Tuning an antibody Fv against a LuxR-type helix-turn-helix domain

A glutamate on one of the target's helices sat in the middle of this site, with a lysine one turn along, so the binder faced opposite charges side by side. The target was an HTH luxR-type domain-containing protein from Actinomycetes. Nothing here rests on binding measurements; the structures and effects are all predictions.

Target sequence: MRNRLVRVHRELSGSEASELRILAPTLTVREAEVLELAAIGATNLVIAAELGIGSETVKSYLGSAMRKLDASNRTAAVSAARSYGLISNR

Starting Fv: VH: EVQLLESGGGLEQPGGSLRLSCVVSGFTVSDESMNWVRQAPGKGLEWVAIIEGDEGLTYHADSVKGRFTISRDDSKNTLFLQMNNLRAEDTAVYYCTTKKSDDGSLLGSFWGQGTLVTVSS VL: DIVMTQSPLSLPVSPGEPASISCRSTQSLLDDDHNFLDWYLQKPGQSPQLLIYLASNRASGVPDRFSGSGSGTYFTLKISRVEAEDFGVYYCVQTLQEPYTFGQGTKLEIK

The predicted pose of the binder on its target:
């Protein structure tokens, strides 16, 4: 049992890219949409108007996305989402 | 632990002004959105205004737009409601409210005890 | 503005009986599989306390006899067995968009 766990640990090191894709956070459609608009510089007010919801509701979606991405600000969240392929790179 | 304490209520004449305060403890006033909600005697709840966390964007109910202003002073950890051109229908208990970051409610689970504003001749 | 309408406005009930309160909105509160509808209880002489958030989630410390359900424009709060501490006025509120708007309240009172 111990040798199997150690071997699995070393195999994960050799396939970190594949295992990291499996562990990528899951954003809802709305969370991804909010980040896409944030990525092109839209303010929460503009995002709210575009999506037909309140500004505080947009902020809630941004907060949820940042927590899922372990990001401390929206620039970091956008960067992380791009690197996971959860939003466009453009 | 989060505590919200309202003050500044009292008796005023129509056309007068009052400034309500909500002293915040247990977190920084700018970390989360803060609301004012009022309740006229024997009546239901009415949302009055919100100031968003961080940038401090504000919204006011149509019934108070142009007369009331929500604001905060981070150095005093205090939320305010400046109430101008008071009317009889502004008579109510005023509550401040907030959520914590992992609270699922946007209006929030933390409410002060309220402060009474009475507007009469 | 989104108008919230509660029914009934007064609900007499004996302790131990079930209770059911409904809330309707003039537009859907559903967004991204979340319904932006909360339930509050205001006991006599007290500030409102959160019971249910996002239509169906119990707030911390709320007994499991309280449950919320519904989606879109119609929502229900149920109490499986009313206790003495449950009497007061129940409010729904939508938080999908500003201005946040409350229902008129439902007074749960001793039959």
């Amino acid at each position: 049992m111990r040798n199997r766990l150690v071997r699995v640990h070393r195999e994960l090191s050799g396939s970190e890219a594949s295992e990291l894709r499996i562990l990528a956070p899951t954003l809802t459609v709305r969370e991804a949409e909010v980040l896409e608009l944030a990525a092109i510089g839209a303010t929460n007010l503009v995002i709210a108007a575009e999506l037909g919801i309140g500004s505080e509701t947009v902020k809630s979606y941004l907060g949820s996305a940042m927590r899922k991405l372990d990001a401390s600000n929206r620039t970091a969240a956008v960067s992380a989402a791009r690197s996971y392929g959860l939003i466009s790179n453009r | 632990e989060v505590q919200l304490l309202e003050s500044g209520g009292g008796l005023e004449q129509p056309g007068g002004s009052l400034r309500l305060s909500c002293v915040v403890s247990g977190f920084t006033v700018s970390d989360e959105s803060m609301n004012w909600v009022r309740q006229a005697p024997g009546k239901g709840l009415e949302w009055v205004a919100i100031i968003e966390g961080d940038e401090g964007l504000t919204y006011h109910a149509d019934s108070v737009k142009g007369r009331f202003t929500i604001s905060r002073d981070d150095s005093k950890n205090t939320l305010f409601l400046q109430m101008n051109n008071l009317r009889a229908e502004d008579t109510a208990v005023y509550y401040c409210t907030t959520k914590k970051s992992d609270d699922g409610s946007l209006l929030g689970s933390f409410w002060g005890q309220g402060t009474l504003v009475t507007v009469s001749s | 503005d989104i108008v919230m309408t509660q029914s009934p406005l007064s609900l007499p009930v004996s302790p131990g009986e079930p209770a059911s309160i409904s809330c309707r909105s003039t537009q859907s509160l559903l967004d991204d599989d979340h319904n932006f509808l909360d339930w509050y209880l205001q006991k006599p002489g007290q500030s409102p306390q959160l019971l249910i958030y996002l239509a169906s989630n119990r707030a911390s410390g709320v007994p499991d006899r309280f449950s919320g359900s519904g989606s879109g424009t119609y929502f229900t709060l149920k109490i499986s067995r009313v206790e003495a501490e449950d009497f007061g006025v129940y409010y729904c509120v939508q938080t999908l968009q500003e201005p946040y708007t409350f229902g008129q309240g439902t007074k749960l009172e001793i039959k």

Numbering runs sequentially along each chain. Binder residues are labelled VH or VL, and unlabelled ones belong to the target.

At the start, VH Ser33, Ile50, Glu52 and Leu106 surrounded that glutamate, Glu56, while VH Asp54 paired with the lysine, Lys59. VL CDR1 covered Thr28, Arg30 and Tyr61, and VL CDR3 lay along Gly54 to Thr57. Each trial was compared with the reference, the best design so far, which was initially the starting Fv.

Trial 1 put leucine in place of both VH Glu52 and VL Tyr100, and predicted affinity fell. VH Glu52 had hydrogen-bonded to Ser55, although it lay close to the like charge of Glu56, and VL Tyr100 had only grazed Glu56. Leucine could not make that hydrogen bond, but the variant had no reliable placement, and neither edit could be singled out.

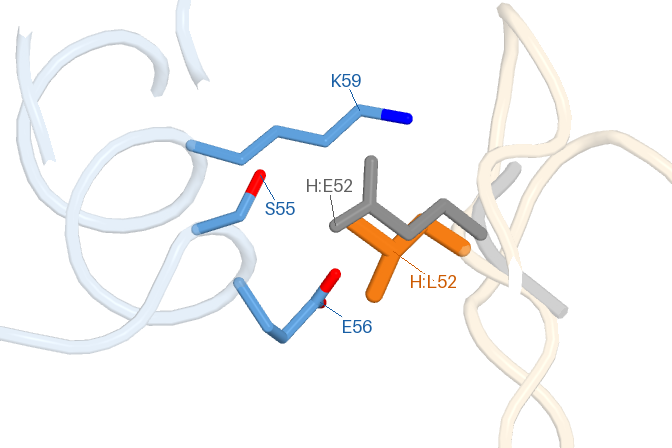
Leucine in place of VH Glu52, overlaid on the earlier pose near Ser55, Glu56 and Lys59, with the old side chain gray, the new one orange and target residues blue. These views use one predicted model apiece and draw its polar contacts as dashes; the description keeps to bonds found in a majority of the models.

Trial 2, with aspartate in place of VH Glu52 and phenylalanine in place of VH Tyr59, was predicted to be advantageous. The shorter acid gave up the bond to Ser55 and formed a salt bridge with Lys59, while staying near Glu56. Phenylalanine packed on Leu45 and Ser55 as tyrosine had, suggesting that the hydroxyl was dispensable. VH Ser33 gained a hydrogen bond to Lys59 and VH Glu55 settled against Asn44, whereas VH Gly53 lost its backbone bond to Lys59 and VH Leu106 left Thr57. Both edits entered the reference.

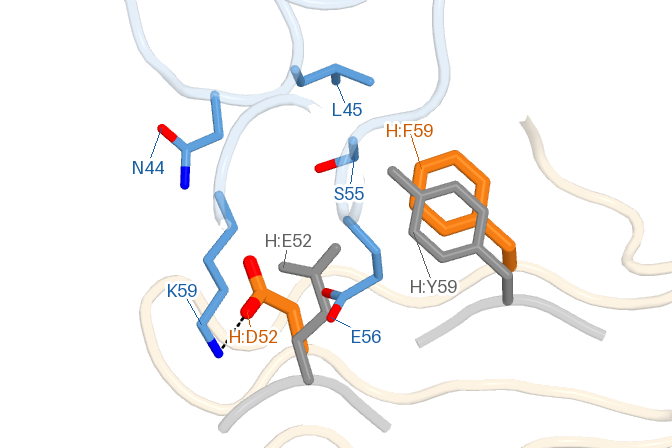
Aspartate in place of VH Glu52 and phenylalanine in place of VH Tyr59, with Asn44, Leu45, Ser55, Glu56 and Lys59.

Trial 3 tested valine in place of VH Gly53, which was predicted to be harmful. The glycine had hardly touched Lys59, so its contacts did not explain why the variant lacked a dependable pose. A branched side chain may have disturbed the loop as it then stood.

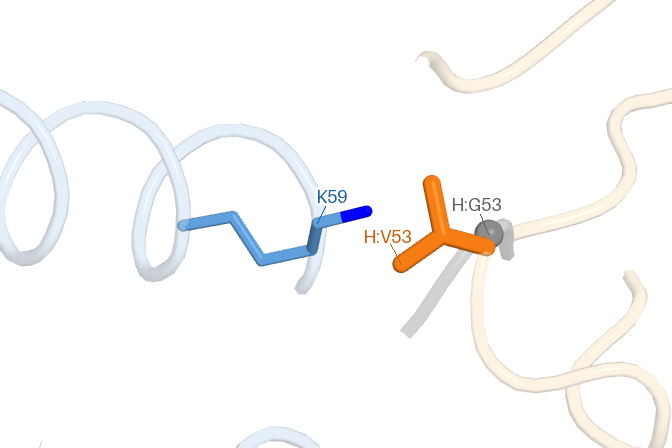
Valine in place of VH Gly53, beside Lys59.

In trial 4, threonine in place of VH Ser33, histidine in place of VH Ile50 and leucine in place of VL Asp32 sharply reduced predicted binding. The serine had bonded to Glu56 and Lys59, and the isoleucine had packed on Glu56. VL Asp32 had rested against Thr28, Arg30 and Tyr61, hydrogen-bonding to Thr28 and the Arg30 backbone, which a leucine side chain cannot do. No trustworthy complex emerged to apportion the loss.

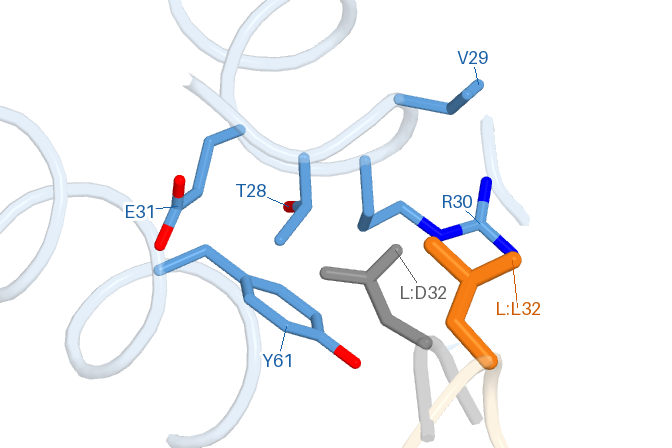
Leucine in place of VL Asp32, with Thr28, Arg30, Glu31 and Tyr61.

Trial 5 placed aspartate in place of VH Ser33 and was predicted to destabilize the complex. A hydroxyl had served both Glu56 and Lys59; the carboxylate formed a salt bridge with the lysine but brought more negative charge beside the glutamate. VH Asp52 lost its own bridge to Lys59, and VH Glu55 and Leu106 came away from Asn44 and Glu56, respectively. The new acid apparently competed for a lysine that already had partners.

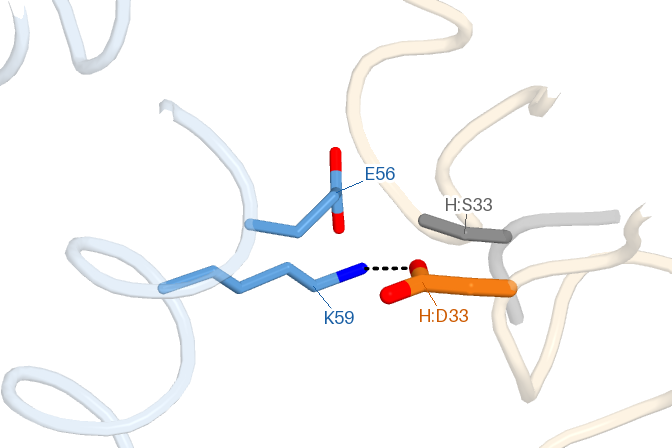
Aspartate in place of VH Ser33, with Glu56 and Lys59.

Trial 6 combined valine in place of VH Ile50, glycine in place of VH Phe59 and asparagine in place of VL Asp32, and predicted affinity fell steeply. The edits shortened a side chain lying on Glu56, removed the ring covering Leu45 and Ser55, and neutralized an acid near Arg30. Any of these could have mattered, and the variant's position was uncertain.

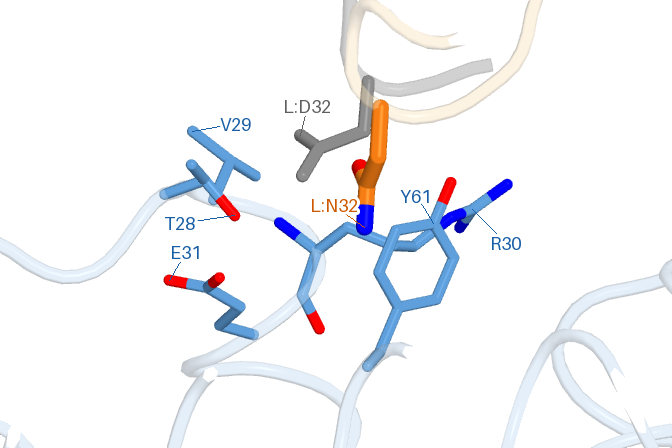
Asparagine in place of VL Asp32, overlaid on the earlier pose near Thr28, Arg30 and Tyr61.

Trial 7 brought valine in place of VH Leu106, isoleucine in place of VL Phe36 and tryptophan in place of VL Tyr100, a set predicted to be highly damaging. VH Leu106 had packed on Glu56, and VL Phe36 on Thr57 and Tyr61. Smaller, branched replacements may have fallen short of those surfaces, or tryptophan may have crowded the space near Glu56; there was no firm pose to check.

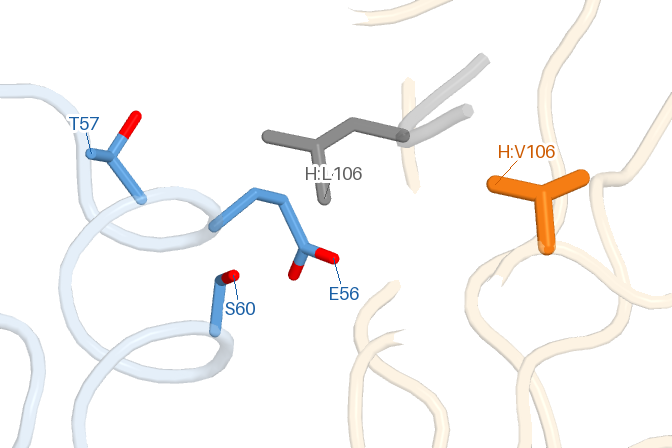
Valine in place of VH Leu106, overlaid on the earlier pose near Glu56, Thr57 and Ser60.

With glycine in place of VL Phe36 in trial 8, predicted binding was reduced. This lone edit deleted the ring lying against Thr57 and Tyr61, and the Fv no longer had a well-defined position. The likely lesson was that this patch needed a side chain to cover it.

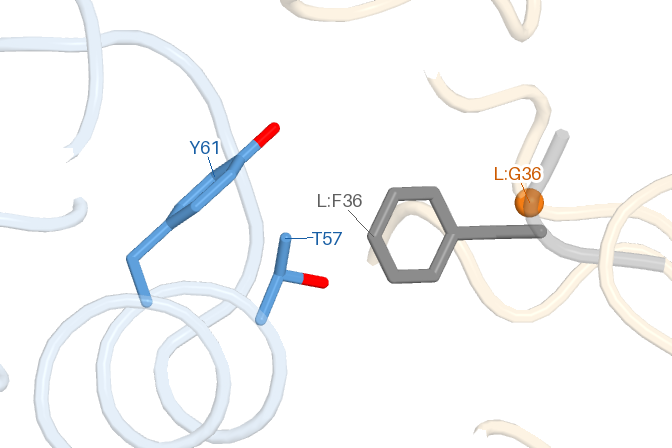
Glycine in place of VL Phe36, with Thr57 and Tyr61.

Trial 9 used glutamine in place of VH Leu57, valine in place of VL Leu96 and aspartate in place of VL Tyr100, and was predicted to destabilize the complex severely. VH Leu57 had made a hydrophobic contact with Leu45, while VL Leu96 had bonded through its backbone to Gly54 and Thr57. No convincing pose remained. A polar group against Leu45 and another acid near Glu56 were both plausible causes.

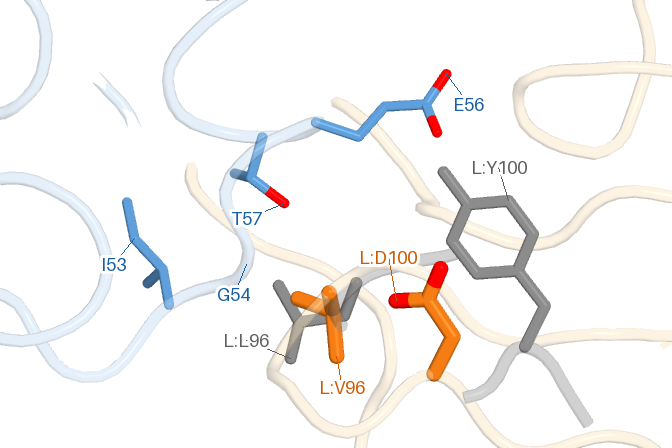
Valine in place of VL Leu96 and aspartate in place of VL Tyr100, with Ile53, Gly54, Glu56 and Thr57.

Trial 10, alanine in place of VH Asp52 with isoleucine in place of VL Leu96, left predicted binding essentially unchanged. Isoleucine kept the bonds to Gly54 and Thr57, as suits contacts made by the main chain. Alanine only brushed Glu56 and Lys59, shedding a repulsion along with a salt bridge, and those effects may have cancelled. VH Asp54 also lost its bridge to Lys59, and VH Glu55 its contact with Asn44. Neither edit was kept.

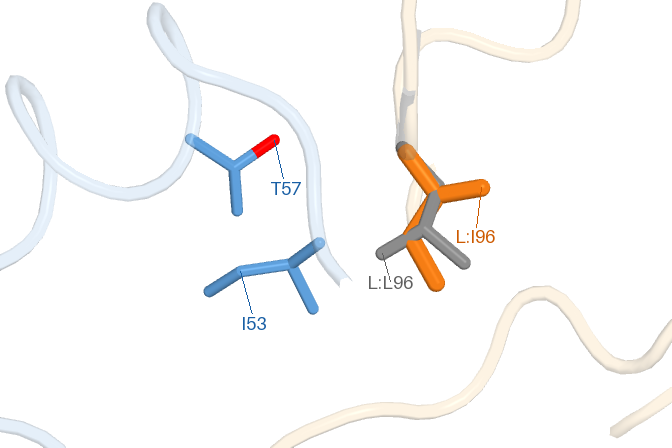
Isoleucine in place of VL Leu96, with Ile53 and Thr57.

In trial 11, tyrosine in place of VH Asp52, glycine in place of VL Asp32 and phenylalanine in place of VL Tyr100 were together predicted to be very harmful. A bulky ring replaced an acid paired with Lys59, the side chain bonding at Thr28 and Arg30 vanished, and a hydroxyl near Glu56 went too. The complex was too uncertain to separate these effects.

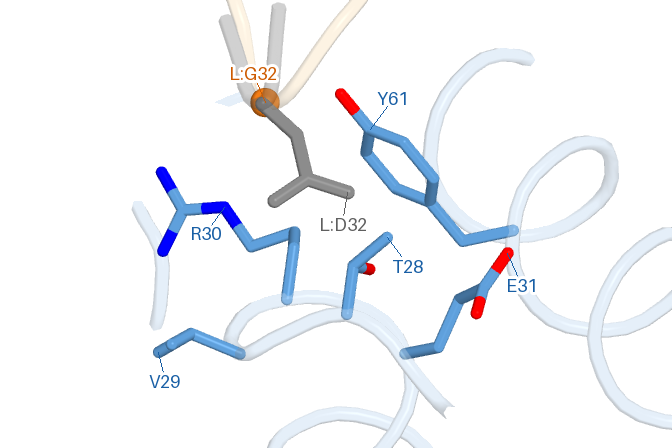
Glycine in place of VL Asp32, overlaid on the earlier pose near Thr28, Arg30 and Tyr61.

Trial 12 had leucine in place of VL Phe36 and methionine in place of VL Leu96, and predicted affinity fell a long way. Both edits preserved hydrophobic character, yet no reliable pose was found. Leucine may have been a poor substitute for a flat ring against Thr57 and Tyr61, though methionine could also have unsettled the backbone bonds to Gly54 and Thr57.

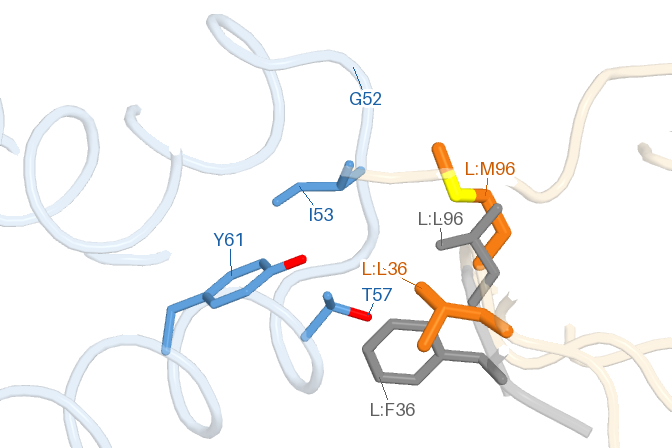
Leucine in place of VL Phe36 and methionine in place of VL Leu96, with Gly52, Ile53, Thr57 and Tyr61.

For trial 13, glycine in place of VH Ser33 and alanine in place of VL Leu96 greatly reduced predicted binding. Glycine removed the hydroxyl linking Glu56 and Lys59. Alanine could in principle keep the backbone bonds to Gly54 and Thr57, but may have supported the loop less well. The variant's placement was unresolved.

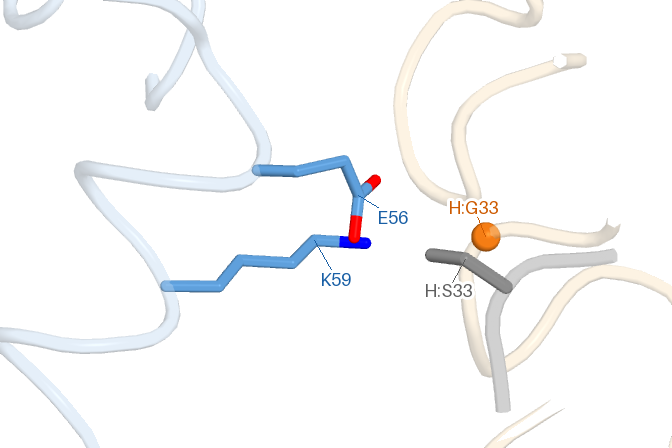
Glycine in place of VH Ser33, with Glu56 and Lys59.

Trial 14 paired tryptophan in place of VH Asp54 with tyrosine in place of VL Glu98, and was predicted to be strongly damaging. The aspartate had formed a salt bridge with Lys59. The glutamate had packed on Gly54 and bonded to the backbone of Ser55 and Glu56, where exposed amides at the start of a helix typically welcome a carboxylate. Large rings probably suited one or both spots badly, and no credible pose resulted.

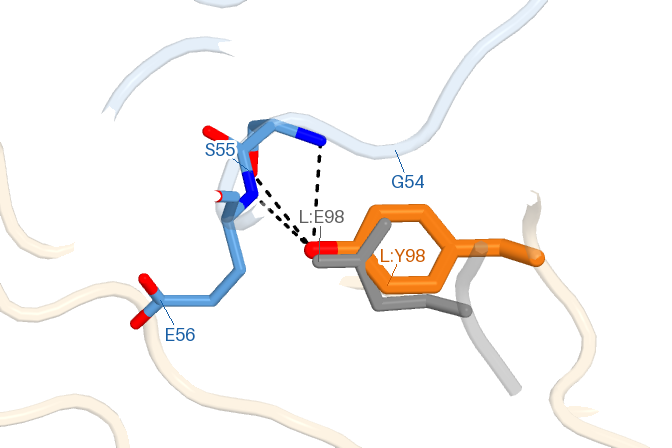
Tyrosine in place of VL Glu98, with Gly54, Ser55 and Glu56.

Trial 15, with tyrosine in place of VH Asp52 and serine in place of VL Phe36, was predicted to destabilize the complex markedly. It removed a partner of Lys59 and the ring on Thr57 and Tyr61, leaving the binding mode in doubt. Since alanine had been tolerated at VH position 52 in trial 10, tyrosine's bulk or the missing VL ring seemed likelier causes than the lost charge.

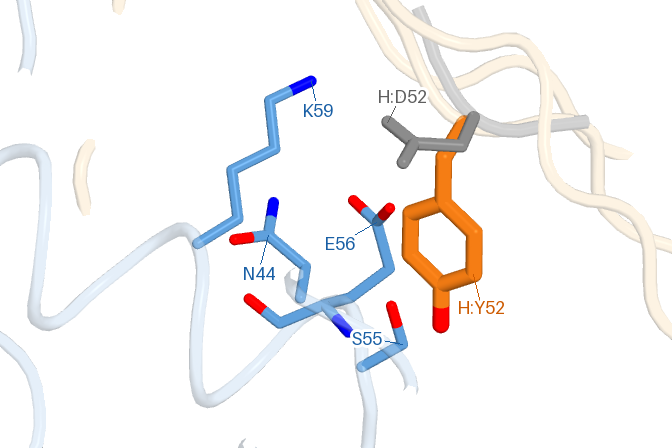
Tyrosine in place of VH Asp52, overlaid on the earlier pose near Asn44, Ser55, Glu56 and Lys59.

In trial 16, leucine in place of VH Ile50 made predicted affinity rise substantially. Both isomers packed on Glu56, and the only contact gained was VL Glu98 against Ser55, which hardly explained so large an effect. Moving the branch away from the backbone may have given a closer fit to the glutamate's aliphatic stem. This variant became the reference.

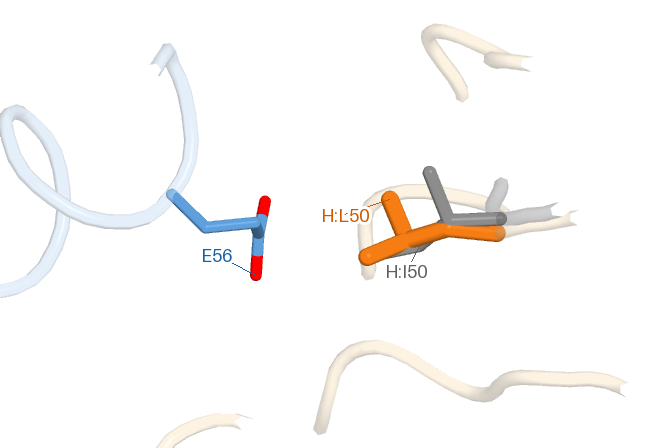
Leucine in place of VH Ile50, beside Glu56.

Trial 17 introduced valine in place of VH Gly53, serine in place of VH Asp54 and tryptophan in place of VL Phe36, and predicted binding improved. The larger ring kept Thr57 and Tyr61, reached Ser60 and added a hydrogen bond to Tyr61. VH Asp54 had only skimmed Lys59 in the new reference, whereas serine hydrogen-bonded to it. Valine made no lasting target contact, and its predicted harm in trial 3 was either outweighed or absent in this setting.

Nearby, VH Asp31 gained a backbone bond to Lys59, VH Asp52 packed on Glu56 and VH Glu55 hydrogen-bonded to Asn44. VH Ser33 lost its bond to Lys59, and VL Glu98 its packing on Ser55. All three edits were carried forward, with the credit unassigned.

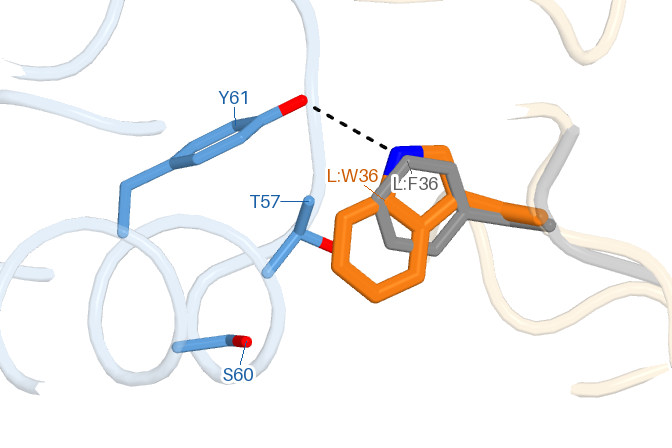
Tryptophan in place of VL Phe36, with Thr57, Ser60 and Tyr61.

Trial 18 put tryptophan in place of VH Asp52, aspartate in place of VH Glu55 and threonine in place of VH Leu106, and predicted affinity fell heavily. VH Asp52 had fitted against Glu56 and Lys59, where tryptophan was probably too large. VH Glu55 had reached Asn44 and formed a salt bridge with Arg74, perhaps beyond a shorter acid's range, and threonine offered less hydrophobic surface for Glu56. No pose was secure enough to test these explanations.

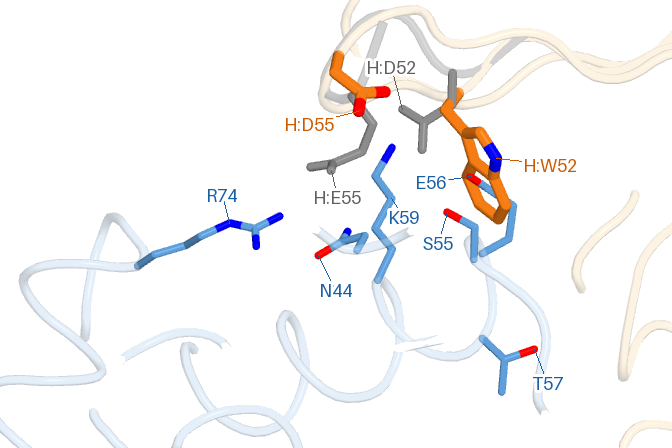
Tryptophan in place of VH Asp52 and aspartate in place of VH Glu55, overlaid on the earlier pose near Asn44, Glu56, Lys59 and Arg74.

The best design overall came from trial 17, with a confidently modelled interface and predicted binding far above that of the starting Fv. It carried VH Leu50, Asp52, Val53, Ser54 and Phe59, plus VL Trp36.

Final Fv: VH: EVQLLESGGGLEQPGGSLRLSCVVSGFTVSDESMNWVRQAPGKGLEWVALIDVSEGLTFHADSVKGRFTISRDDSKNTLFLQMNNLRAEDTAVYYCTTKKSDDGSLLGSFWGQGTLVTVSS VL: DIVMTQSPLSLPVSPGEPASISCRSTQSLLDDDHNWLDWYLQKPGQSPQLLIYLASNRASGVPDRFSGSGSGTYFTLKISRVEAEDFGVYYCVQTLQEPYTFGQGTKLEIK

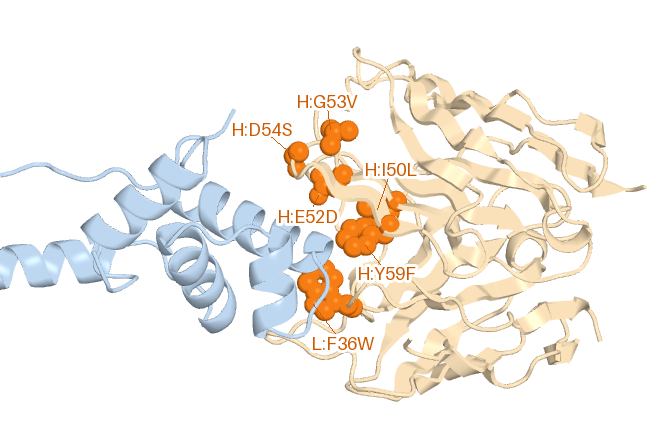
The final complex, with the target pale blue, the binder pale orange and side chains that differ from the start as orange spheres.

The predictions favored surrounding Glu56 with leucines at VH 50 and 106 and a small, neutral hydroxyl at VH 33. They favored compact polar partners for Lys59, aspartate at VH 52 and serine at VH 54, although the aspartate was not indispensable. Thr57, Ser60 and Tyr61 suited a large aromatic ring at VL 36. Single edits supported the choices at VH 33 and 50, and the value of a side chain at VL 36.

With less direct evidence, the models also favored hydrophobic cover for Leu45 from VH 57 and 59, and a long acid at VH 55 for Asn44 and Arg74. VL Asp31 and Asp32 served the Thr28, Arg30 and Tyr61 patch, while the backbone of VL Thr95 and Leu96 and the carboxylate of VL Glu98 held the stretch from Gly54 to Thr57.

The predictions argued against an acid at VH 33 and against losing the ring at VL 36. Bulky aromatics at VH 52, VH 54 or VL 98, and any replacement of VL Asp32 or Tyr100, appeared only in combinations predicted to be harmful, so they call for caution without having been individually ruled out.